Client: The target is a GrxA family glutaredoxin from Pseudaeromonas, possibly just one domain of it: MEKVTIYGKPMCPYCDMAVSVCRQKGFEFEYIDIFAKQMSIADLHDIVGKPVRTVPQIFVGDQHIGGYTDFAAWLTEQGQA

The starting antibody Fv, with heavy (HC) and light (LC) chains each numbered sequentially, is: VH: QVQLVQSGAEVKKPGSSVKVSCKASGGSIRSFAISWVRQAPGQGLEWMGWIKSKFDFANYAQKFQGRVIITADESSNTAYMELNSLKSEDTAVYYCAKMEIPEVYYDDNNNTFALDIWGQGTMVTVSS VL: DIVLTQTPLSLPVSLGDQASISCRSSQSLLHSYGYNNLHWYLQKPGQSPKLLIYKVSERASGVPDRFSGSGSGTDFTLKISRVEAEDLGVYFCSQSLGFKAFTFGAGTKLELK

A model of the two together, with the target as the first chain:
């Protein structure tokens, strides 16, 4: 499985859930705190390739999966639930 | 309006387990988290953990990690808290409470994690 | 863990008095968006706790405007402008910073002199 990249921010339960799932499953992952990195909303839109309003924003390799709901569904489809 | 109704009082021996139920009405437990808080006689409030049943995700207070199991059954709209290896100091009223976990916007944060609706409490007495 | 220290632990009052309850946090509760996740609950005798104030100063539904909250960072206050009999009970502050660890103050018992 390719590396999981999680863009998130403080006080975000679904960001923490995404990290927890990656740790539980033993996935290689990186968590990027968008405020600690001083990323603008435009930076995030450029990374995702479209306007986004929520965190987390989750990638597997170069593929944008979406938010936590999308990640949970994607994991089920991969037999990783 | 959401309401939470808990199972009845229990008397337990040390070393046994207790499982308290919390049935929701007026809303689906998929839509919010259920938090568990206890209160020993004459004492303050102590948070135990919460569950978000939509994702089968539970989070536990460090003190209770390994002794508490929080689950949910969406078909009966009921959450459960099971506490194992009971001791006399576990004598308390156990509450369930509703907690919102909203989506978090990049430029806004409306989450509070306040416990806005509480069950009536379940007295658990641990005595030999 | 974040410790919340309430003072006083017991507050004897006469009906109609002003009342003030303090909650002090061992760490700042102010996060990068300029607000604090500090809440107040009232537990009347024989009842479950009820949410009174959330995010320092926001009254929960049905809470009379004689209740007000204030503070930021580490120091928070709940005020009752005119105590009524229905206000008697134990007041708890709580913090929910990080949503993974919730803590409560030890409580302040508001009681008649």
């Amino acid at each position: 499985m390719e590396k999981v990249t999680i863009y998130g921010k403080p006080m975000c339960p679904y960001c923490d859930m995404a990290v927890s799932v990656c740790r539980q499953k033993g996935f290689e992952f990186e968590y990027i705190d968008i405020f600690a990195k001083q990323m603008s909303i435009a930076d995030l839109h450029d990374i995702v390739g479209k306007p986004v309003r929520t965190v987390p924003q989750i990638f597997v390799g170069d593929q944008h999966i979406g938010g936590y709901t999308d990640f949970a569904a994607w994991l089920t489809e991969q037999g990783q639930a | 309006q959401v309401q939470l109704v808990q199972s009845g009082a229990e008397v337990k021996k040390p070393g046994s387990s207790v499982k308290v139920s919390c049935k929701a009405s007026g809303g689906s437990i998929r839509s919010f988290a259920i938090s568990w808080v206890r209160q020993a006689p004459g004492q303050g409030l102590e948070w135990m953990g919460w569950i978000k049943s939509k994702f089968d995700f539970a989070n536990y207070a460090q003190k209770f990690q390994g002794r508490v199991i929080i689950t949910a059954d969406e078909s009966s709209n009921t959450a459960y808290m099971e506490l194992n290896s009971l001791k006399s100091e576990d004598t308390a009223v156990y509450y369930c409470a509703k907690m919102e976990i909203p989506e978090v916007y990049y430029d806004d944060n409306n989450n509070t994690f306040a416990l806005d609706i509480w069950g009536q409490g379940t007295m658990v007495t641990v005595s030999s | 863990d974040i410790v919340l220290t309430q003072t006083p632990l017991s507050l004897p009052v006469s009906l109609g008095d002003q009342a003030s309850i303090s909650c002090r946090s061992s760490q700042s509760l102010l996060h990068s968006y300029g607000y604090n996740n500090l809440h107040w609950y009232l537990q009347k005798p024989g009842q479950s706790p009820k949410l009174l104030i959330y995010k320092v100063s926001e009254r929960a539904s049905g809470v009379p405007d004689r209740f007000s909250g204030s503070g930021s960072g580490t120091d928070f206050t709940l005020k009752i402008s005119r105590v009524e009999a229905e206000d008697l009970g134990v007041y708890f502050c709580s913090q929910s910073l990080g949503f993974k660890a919730f803590t409560f103050g030890a409580g302040t018992k508001l009681e008649l002199k």

Consultant: Every structure and outcome here reflects a computed prediction of the interface rather than a laboratory measurement.

Client: Is the HC Phe113→Gln variant expected to keep, gain or lose binding?

Consultant: Likely to lose binding. Phe113, in CDR-H3, rests against the target's Met11 and Pro13. Polar glutamine may suit that greasy patch poorly, but the variant has no reliable pose to confirm this.

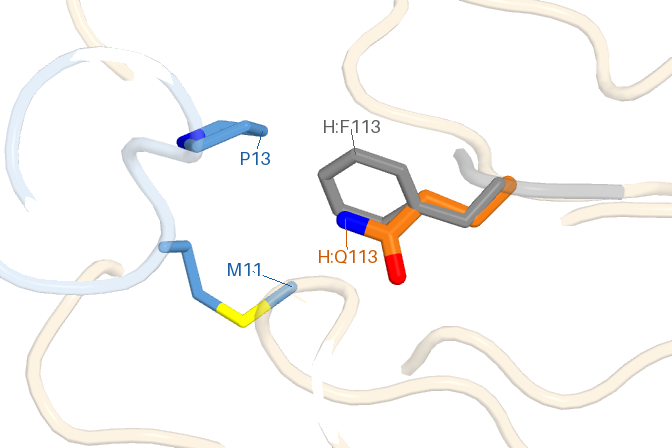
HC Phe113→Gln is overlaid on the earlier pose beside target Met11 and Pro13, with the old side chain gray, the new one orange and target residues blue. These views use one predicted model apiece and draw its polar contacts as dashes; the text follows the consensus of the predictions, so the two can differ.

Client: After HC Glu103→Ser, how well does the antibody bind?

Consultant: Probably less well than before. This CDR-H3 glutamate lies against the target's Thr54. Serine may be too short to reach, although its placement is uncertain.

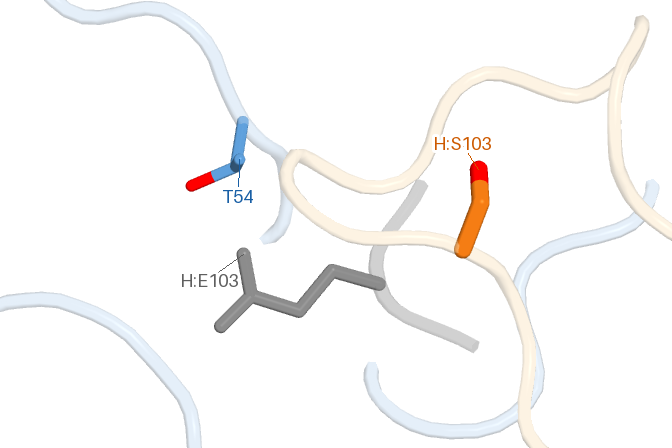
HC Glu103→Ser is overlaid on the earlier pose near target Thr54.

Client: If I introduce HC Phe55→Tyr, does binding go down?

Consultant: Yes, it is predicted to drop. Phe55, in CDR-H2, nestles among the target's helical residues Tyr14, Tyr68, Thr69 and Ala72. An added hydroxyl could be crowded or buried without a partner, though no trustworthy pose emerges.

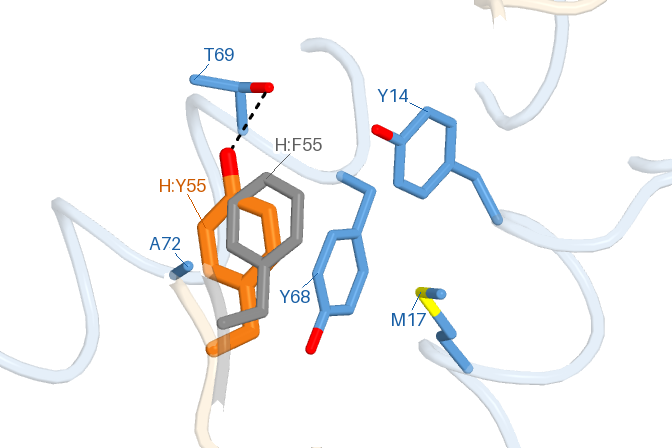
HC Phe55→Tyr is shown with target Tyr14, Met17, Tyr68, Thr69 and Ala72.

Client: How would you describe the impact of HC Lys54→Arg with LC Leu97→Phe?

Consultant: Negative, most likely. Lys54, in CDR-H2, only grazes the target's Thr69, while Leu97, in CDR-L3, meets its Met11. Both replacements add bulk, but without a dependable pose I cannot blame either.

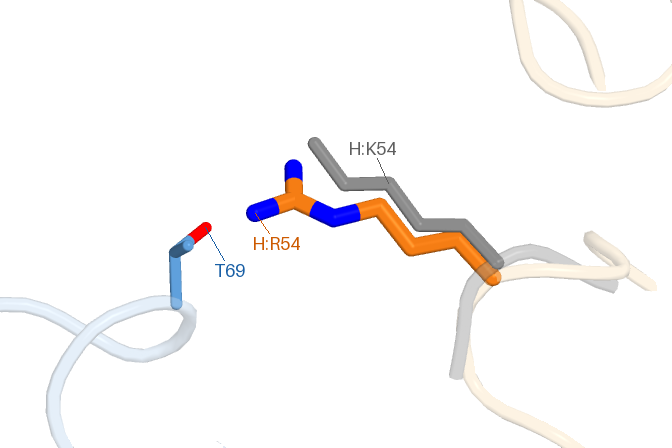
HC Lys54→Arg is overlaid on the earlier pose near target Thr69.

Client: What is expected from HC Ile101→Val with HC Tyr106→Leu?

Consultant: Likely a loss of binding. In CDR-H3, Ile101 contacts the target's Pro13 and Tyr14. Tyr106 spreads across its Ile34, Phe35, Ser40, Ile41 and Leu44 and hydrogen-bonds to the Met39 and Ile41 backbone. Smaller side chains might surrender some of this, but the pose is too uncertain to tell.

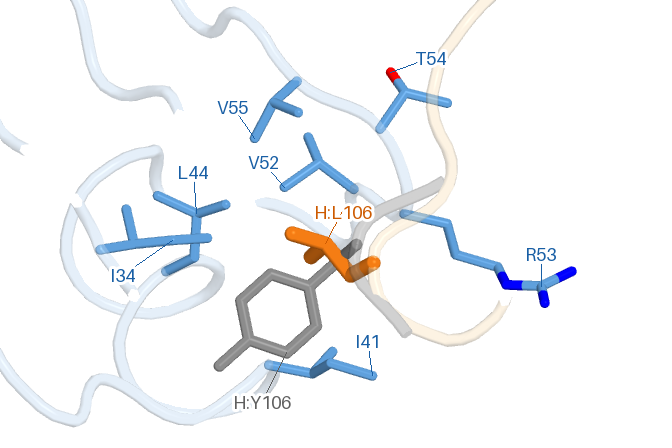
HC Tyr106→Leu is shown with target Ile34, Ile41, Leu44 and Val52 through Val55.

Client: How well does it bind after HC Lys52→Asp and HC Ile101→Leu?

Consultant: Probably better than before, making this the running best. Asp52, in CDR-H2, keeps lysine's contact with the target's Met17 and adds a hydrogen bond to its Tyr14. Leu101 stays on the target's Pro13 but gives up its Tyr14 contacts, and LC Leu97 eases away from Met11. The new hydrogen bond may help, though the two replacements cannot be separated.

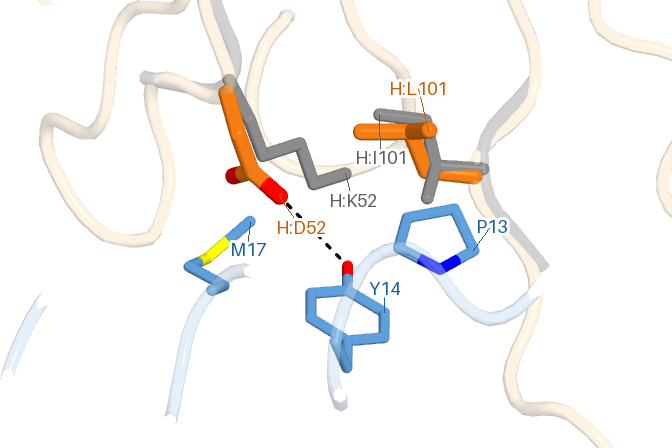
HC Ile101→Leu and Lys52→Asp are shown with target Pro13, Tyr14 and Met17.

Client: If I add HC Phe113→Ser and LC Phe99→Tyr, does binding go down?

Consultant: No, it is predicted to hold steady, so the running best stands. Ser113 loses the target's Pro13 and merely brushes Met11. Tyr99, in CDR-L3, still covers the target's Cys12 and Pro13, picks up Met11 and forms a backbone hydrogen bond with Asp16. LC Asn37 also reaches Met11, while LC Lys100 loses its salt bridge. The light chain may be compensating for the missing ring.

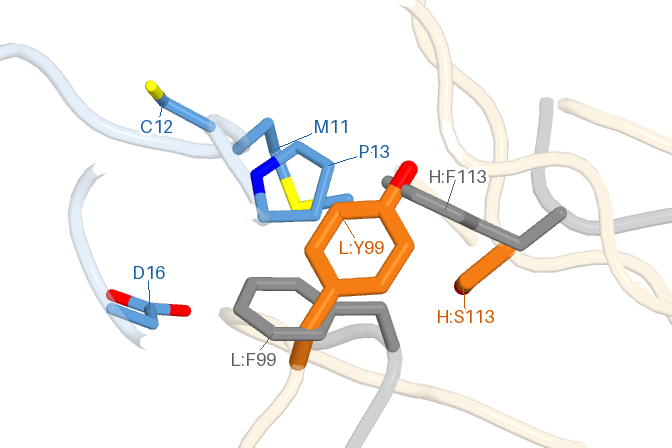
LC Phe99→Tyr and HC Phe113→Ser are shown with target Met11, Cys12, Pro13 and Asp16.

Client: What is the impact of LC Lys100→Arg?

Consultant: Negative, most likely. This CDR-L3 lysine both lies against the target's Asp16 and forms a salt bridge with it. Arginine keeps only the bridge, while HC Asn109 gains a hydrogen bond to the target's Lys9. The broader arginine tip may fit less snugly, but the contacts offer little explanation.

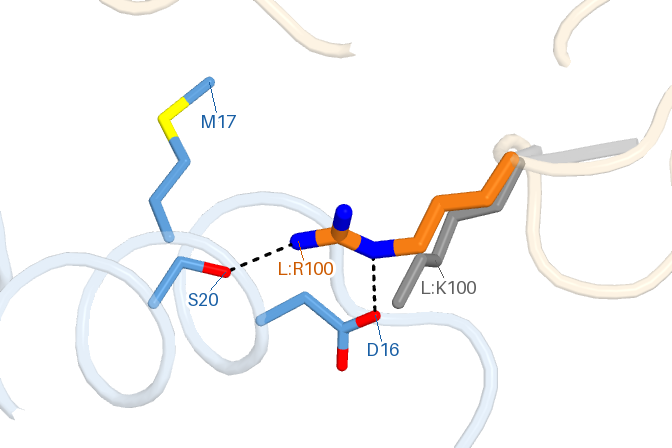
LC Lys100→Arg is shown with target Asp16, Met17 and Ser20.

Client: Should HC Leu101→Ile with HC Phe113→Met keep, gain or lose binding?

Consultant: Likely to lose binding, by a large margin. Both original residues press on the target's Pro13, and Phe113 also covers Met11. The replacements remain hydrophobic, so shape may matter here, but no credible pose shows what happens.

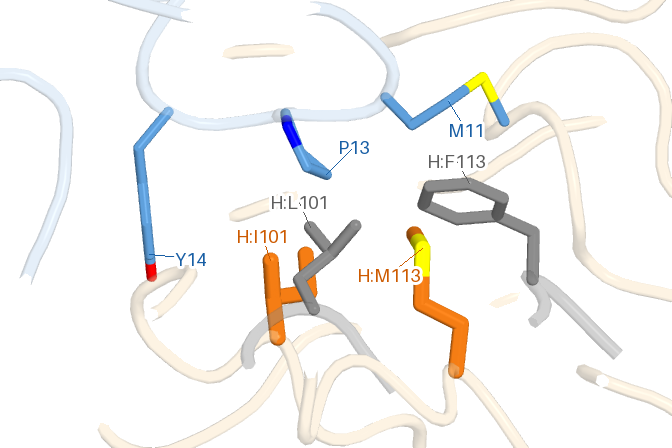
HC Leu101→Ile and Phe113→Met are shown with target Met11, Pro13 and Tyr14.

Client: How does binding compare after LC His31→Phe and LC Leu97→Tyr?

Consultant: Probably weaker than before. Phe31, in CDR-L1, meets the target's Pro10 and Met11 as histidine does, and Tyr97, like leucine, hardly reaches Met11. LC Tyr35 gains a hydrogen bond to the target's Lys9, while HC Asn111 loses one to the Met11 backbone. The new rings add no contacts, and the cause of the decline is unclear.

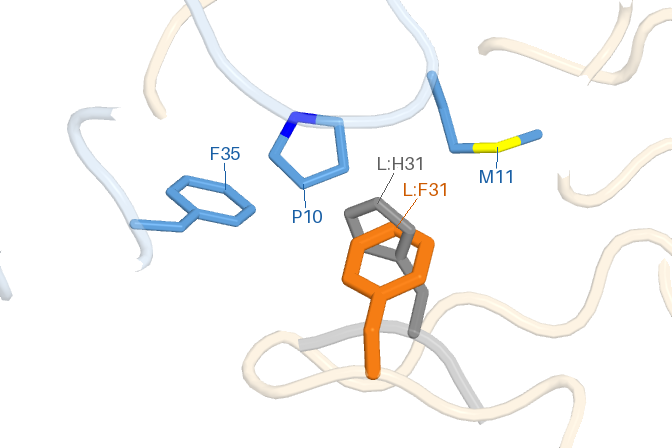
LC His31→Phe is shown with target Pro10, Met11 and Phe35, with the old binder overlaid on the new pose.

Client: Does HC Val104→Gly lower binding?

Consultant: Yes, a drop is expected. This CDR-H3 valine touches the target's Lys9, Cys12 and Val55 and pairs with Val55 through a backbone hydrogen bond. Glycine only skims Thr54 and Val55. HC Asp52, Leu101 and Tyr105 also lose contacts, though LC Leu97 regains Met11. Glycine's flexibility plausibly loosens the loop.

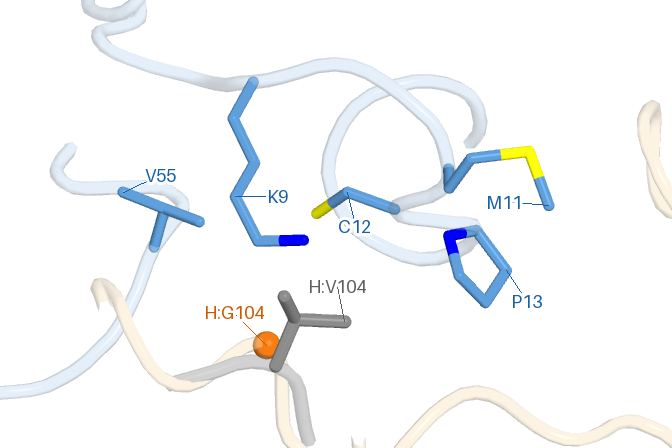
HC Val104→Gly is shown with target Lys9, Met11, Cys12, Pro13 and Val55.

Client: How would you describe the impact of HC Leu101→Phe with HC Val104→Tyr?

Consultant: Negative, most likely. Phe101 extends from the target's Pro13 to Tyr14 and Met17. Tyr104 trades side-chain contact with Val55 for Pro13, keeping the backbone pairing. However, HC Tyr105 and Tyr106 both lose backbone hydrogen bonds to the target's Lys9, suggesting that the added bulk displaces the loop.

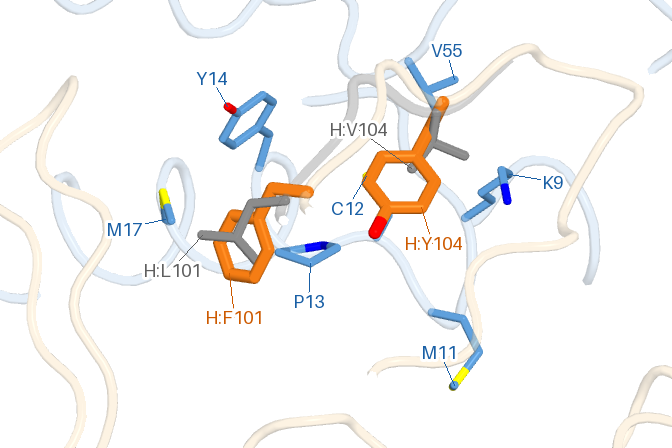
HC Val104→Tyr and Leu101→Phe are shown with target Lys9, Met11 through Tyr14, Met17 and Val55.

Client: What is the expectation for HC Phe57→Tyr with HC Tyr106→Val?

Consultant: Likely to gain binding, and both carry forward into the running best. Tyr57, in CDR-H2, stays on the target's Met17, leaves Ser20 and hydrogen-bonds to Asp16. Val106 gives up Ser40 and the hydrogen bonds to Met39 and Ile41, but keeps Ile34, Ile41 and its backbone bonds, and now nestles against Arg53 and Thr54. HC Asp107 also reaches Ile41. Valine favors extended backbones, which may suit this stretch better than leucine, although neither is tried alone.

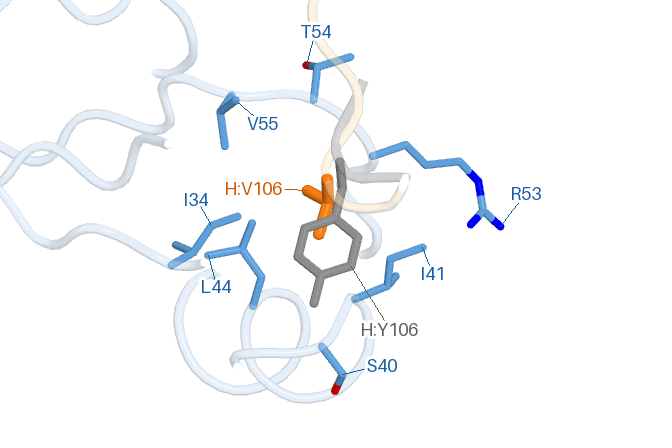
HC Tyr106→Val is shown with target Ile34, Ser40, Ile41, Leu44, Arg53, Thr54 and Val55.

Client: After HC Val104→Ala, how well does it bind?

Consultant: Probably better than before, so this becomes the running best. Alanine sheds side-chain contact with the target's Lys9 and Val55 but keeps Cys12 and the Val55 backbone pairing. HC Glu103 gains contact with the target's Tyr14 and a hydrogen bond to Thr54, while HC Val106 loses its bond to Lys9. A methyl group may let the loop settle without glycine's floppiness or tyrosine's bulk.

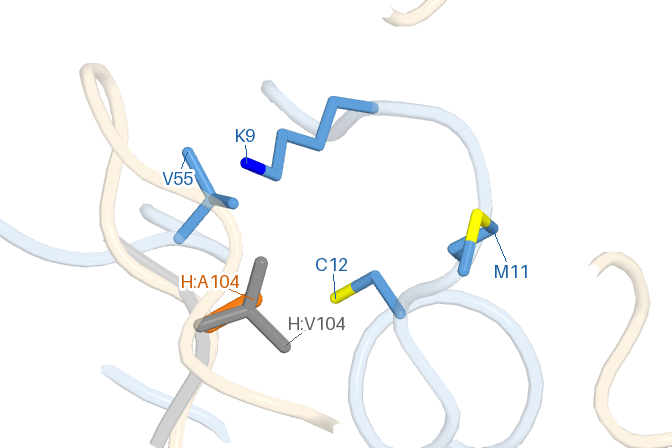
HC Val104→Ala is shown with target Lys9, Met11, Cys12 and Val55.

Client: If I introduce LC Ser32→Arg and LC Tyr33→Phe, does binding go down?

Consultant: Yes, it is predicted to drop. In CDR-L1, Ser32 has no consistent contact, whereas Arg32 lies against the target's Phe35 and hydrogen-bonds to its backbone. Phe33 keeps Phe35 but loses tyrosine's contact with Pro10. That loss, or the cost of ordering a long arginine, may outweigh the gain.

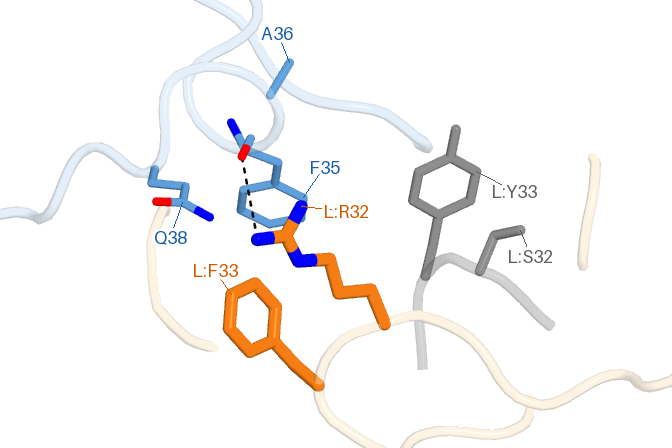
LC Tyr33→Phe and Ser32→Arg are shown with target Phe35, Ala36 and Gln38, with the old binder overlaid on the new pose.

Client: Which design is best overall?

Consultant: The one with HC Lys52→Asp, Phe57→Tyr, Ile101→Leu, Val104→Ala and Tyr106→Val. Its modelled interface is confident, and it is predicted to bind far better than the start: VH: QVQLVQSGAEVKKPGSSVKVSCKASGGSIRSFAISWVRQAPGQGLEWMGWIDSKFDYANYAQKFQGRVIITADESSNTAYMELNSLKSEDTAVYYCAKMELPEAYVDDNNNTFALDIWGQGTMVTVSS VL: DIVLTQTPLSLPVSLGDQASISCRSSQSLLHSYGYNNLHWYLQKPGQSPKLLIYKVSERASGVPDRFSGSGSGTDFTLKISRVEAEDLGVYFCSQSLGFKAFTFGAGTKLELK

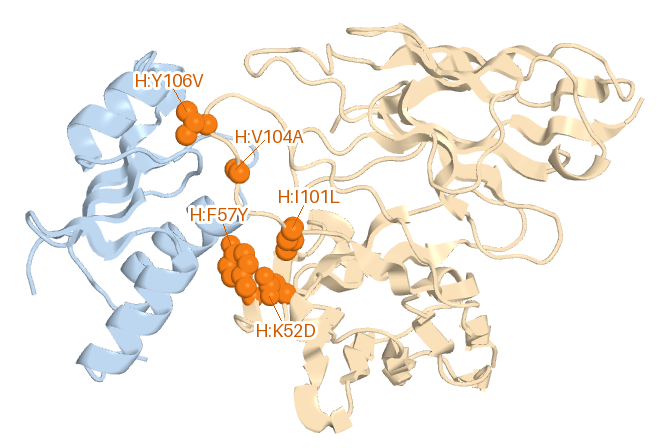
The final complex shows the target in pale blue, the binder in pale orange and the replaced side chains as orange spheres.

Client: What does this target want from a binder?

Consultant: The predictions favor a CDR-H3 that pairs its backbone with the target's Arg53 and Val55 and hydrogen-bonds to Lys9. That means small alanine at HC 104 and, in the combination tried, valine at HC 106. HC Glu103 reaches the target's Thr54, and HC Asp107 forms a salt bridge with Arg53.

They also favor hydrophobic cover on the target's Pro10 to Pro13, from HC Leu101 and Phe113 and LC Tyr33 and Phe99, with LC Lys100 opposite Asp16. HC Phe55 fits among the target's helices, while HC Trp50, Asp52 and Tyr57 surround Met17. The hydrogen bonds first seen for Asp52 and Tyr57 are absent from the final model, so they look inessential.

The predictions argue against glycine at HC 104, paired aromatics at HC 101 and 104, serine at HC 103, and losing the HC 113 ring without compensation. Even conservative changes, such as tyrosine at HC 55 or arginine at LC 100, are expected to weaken binding.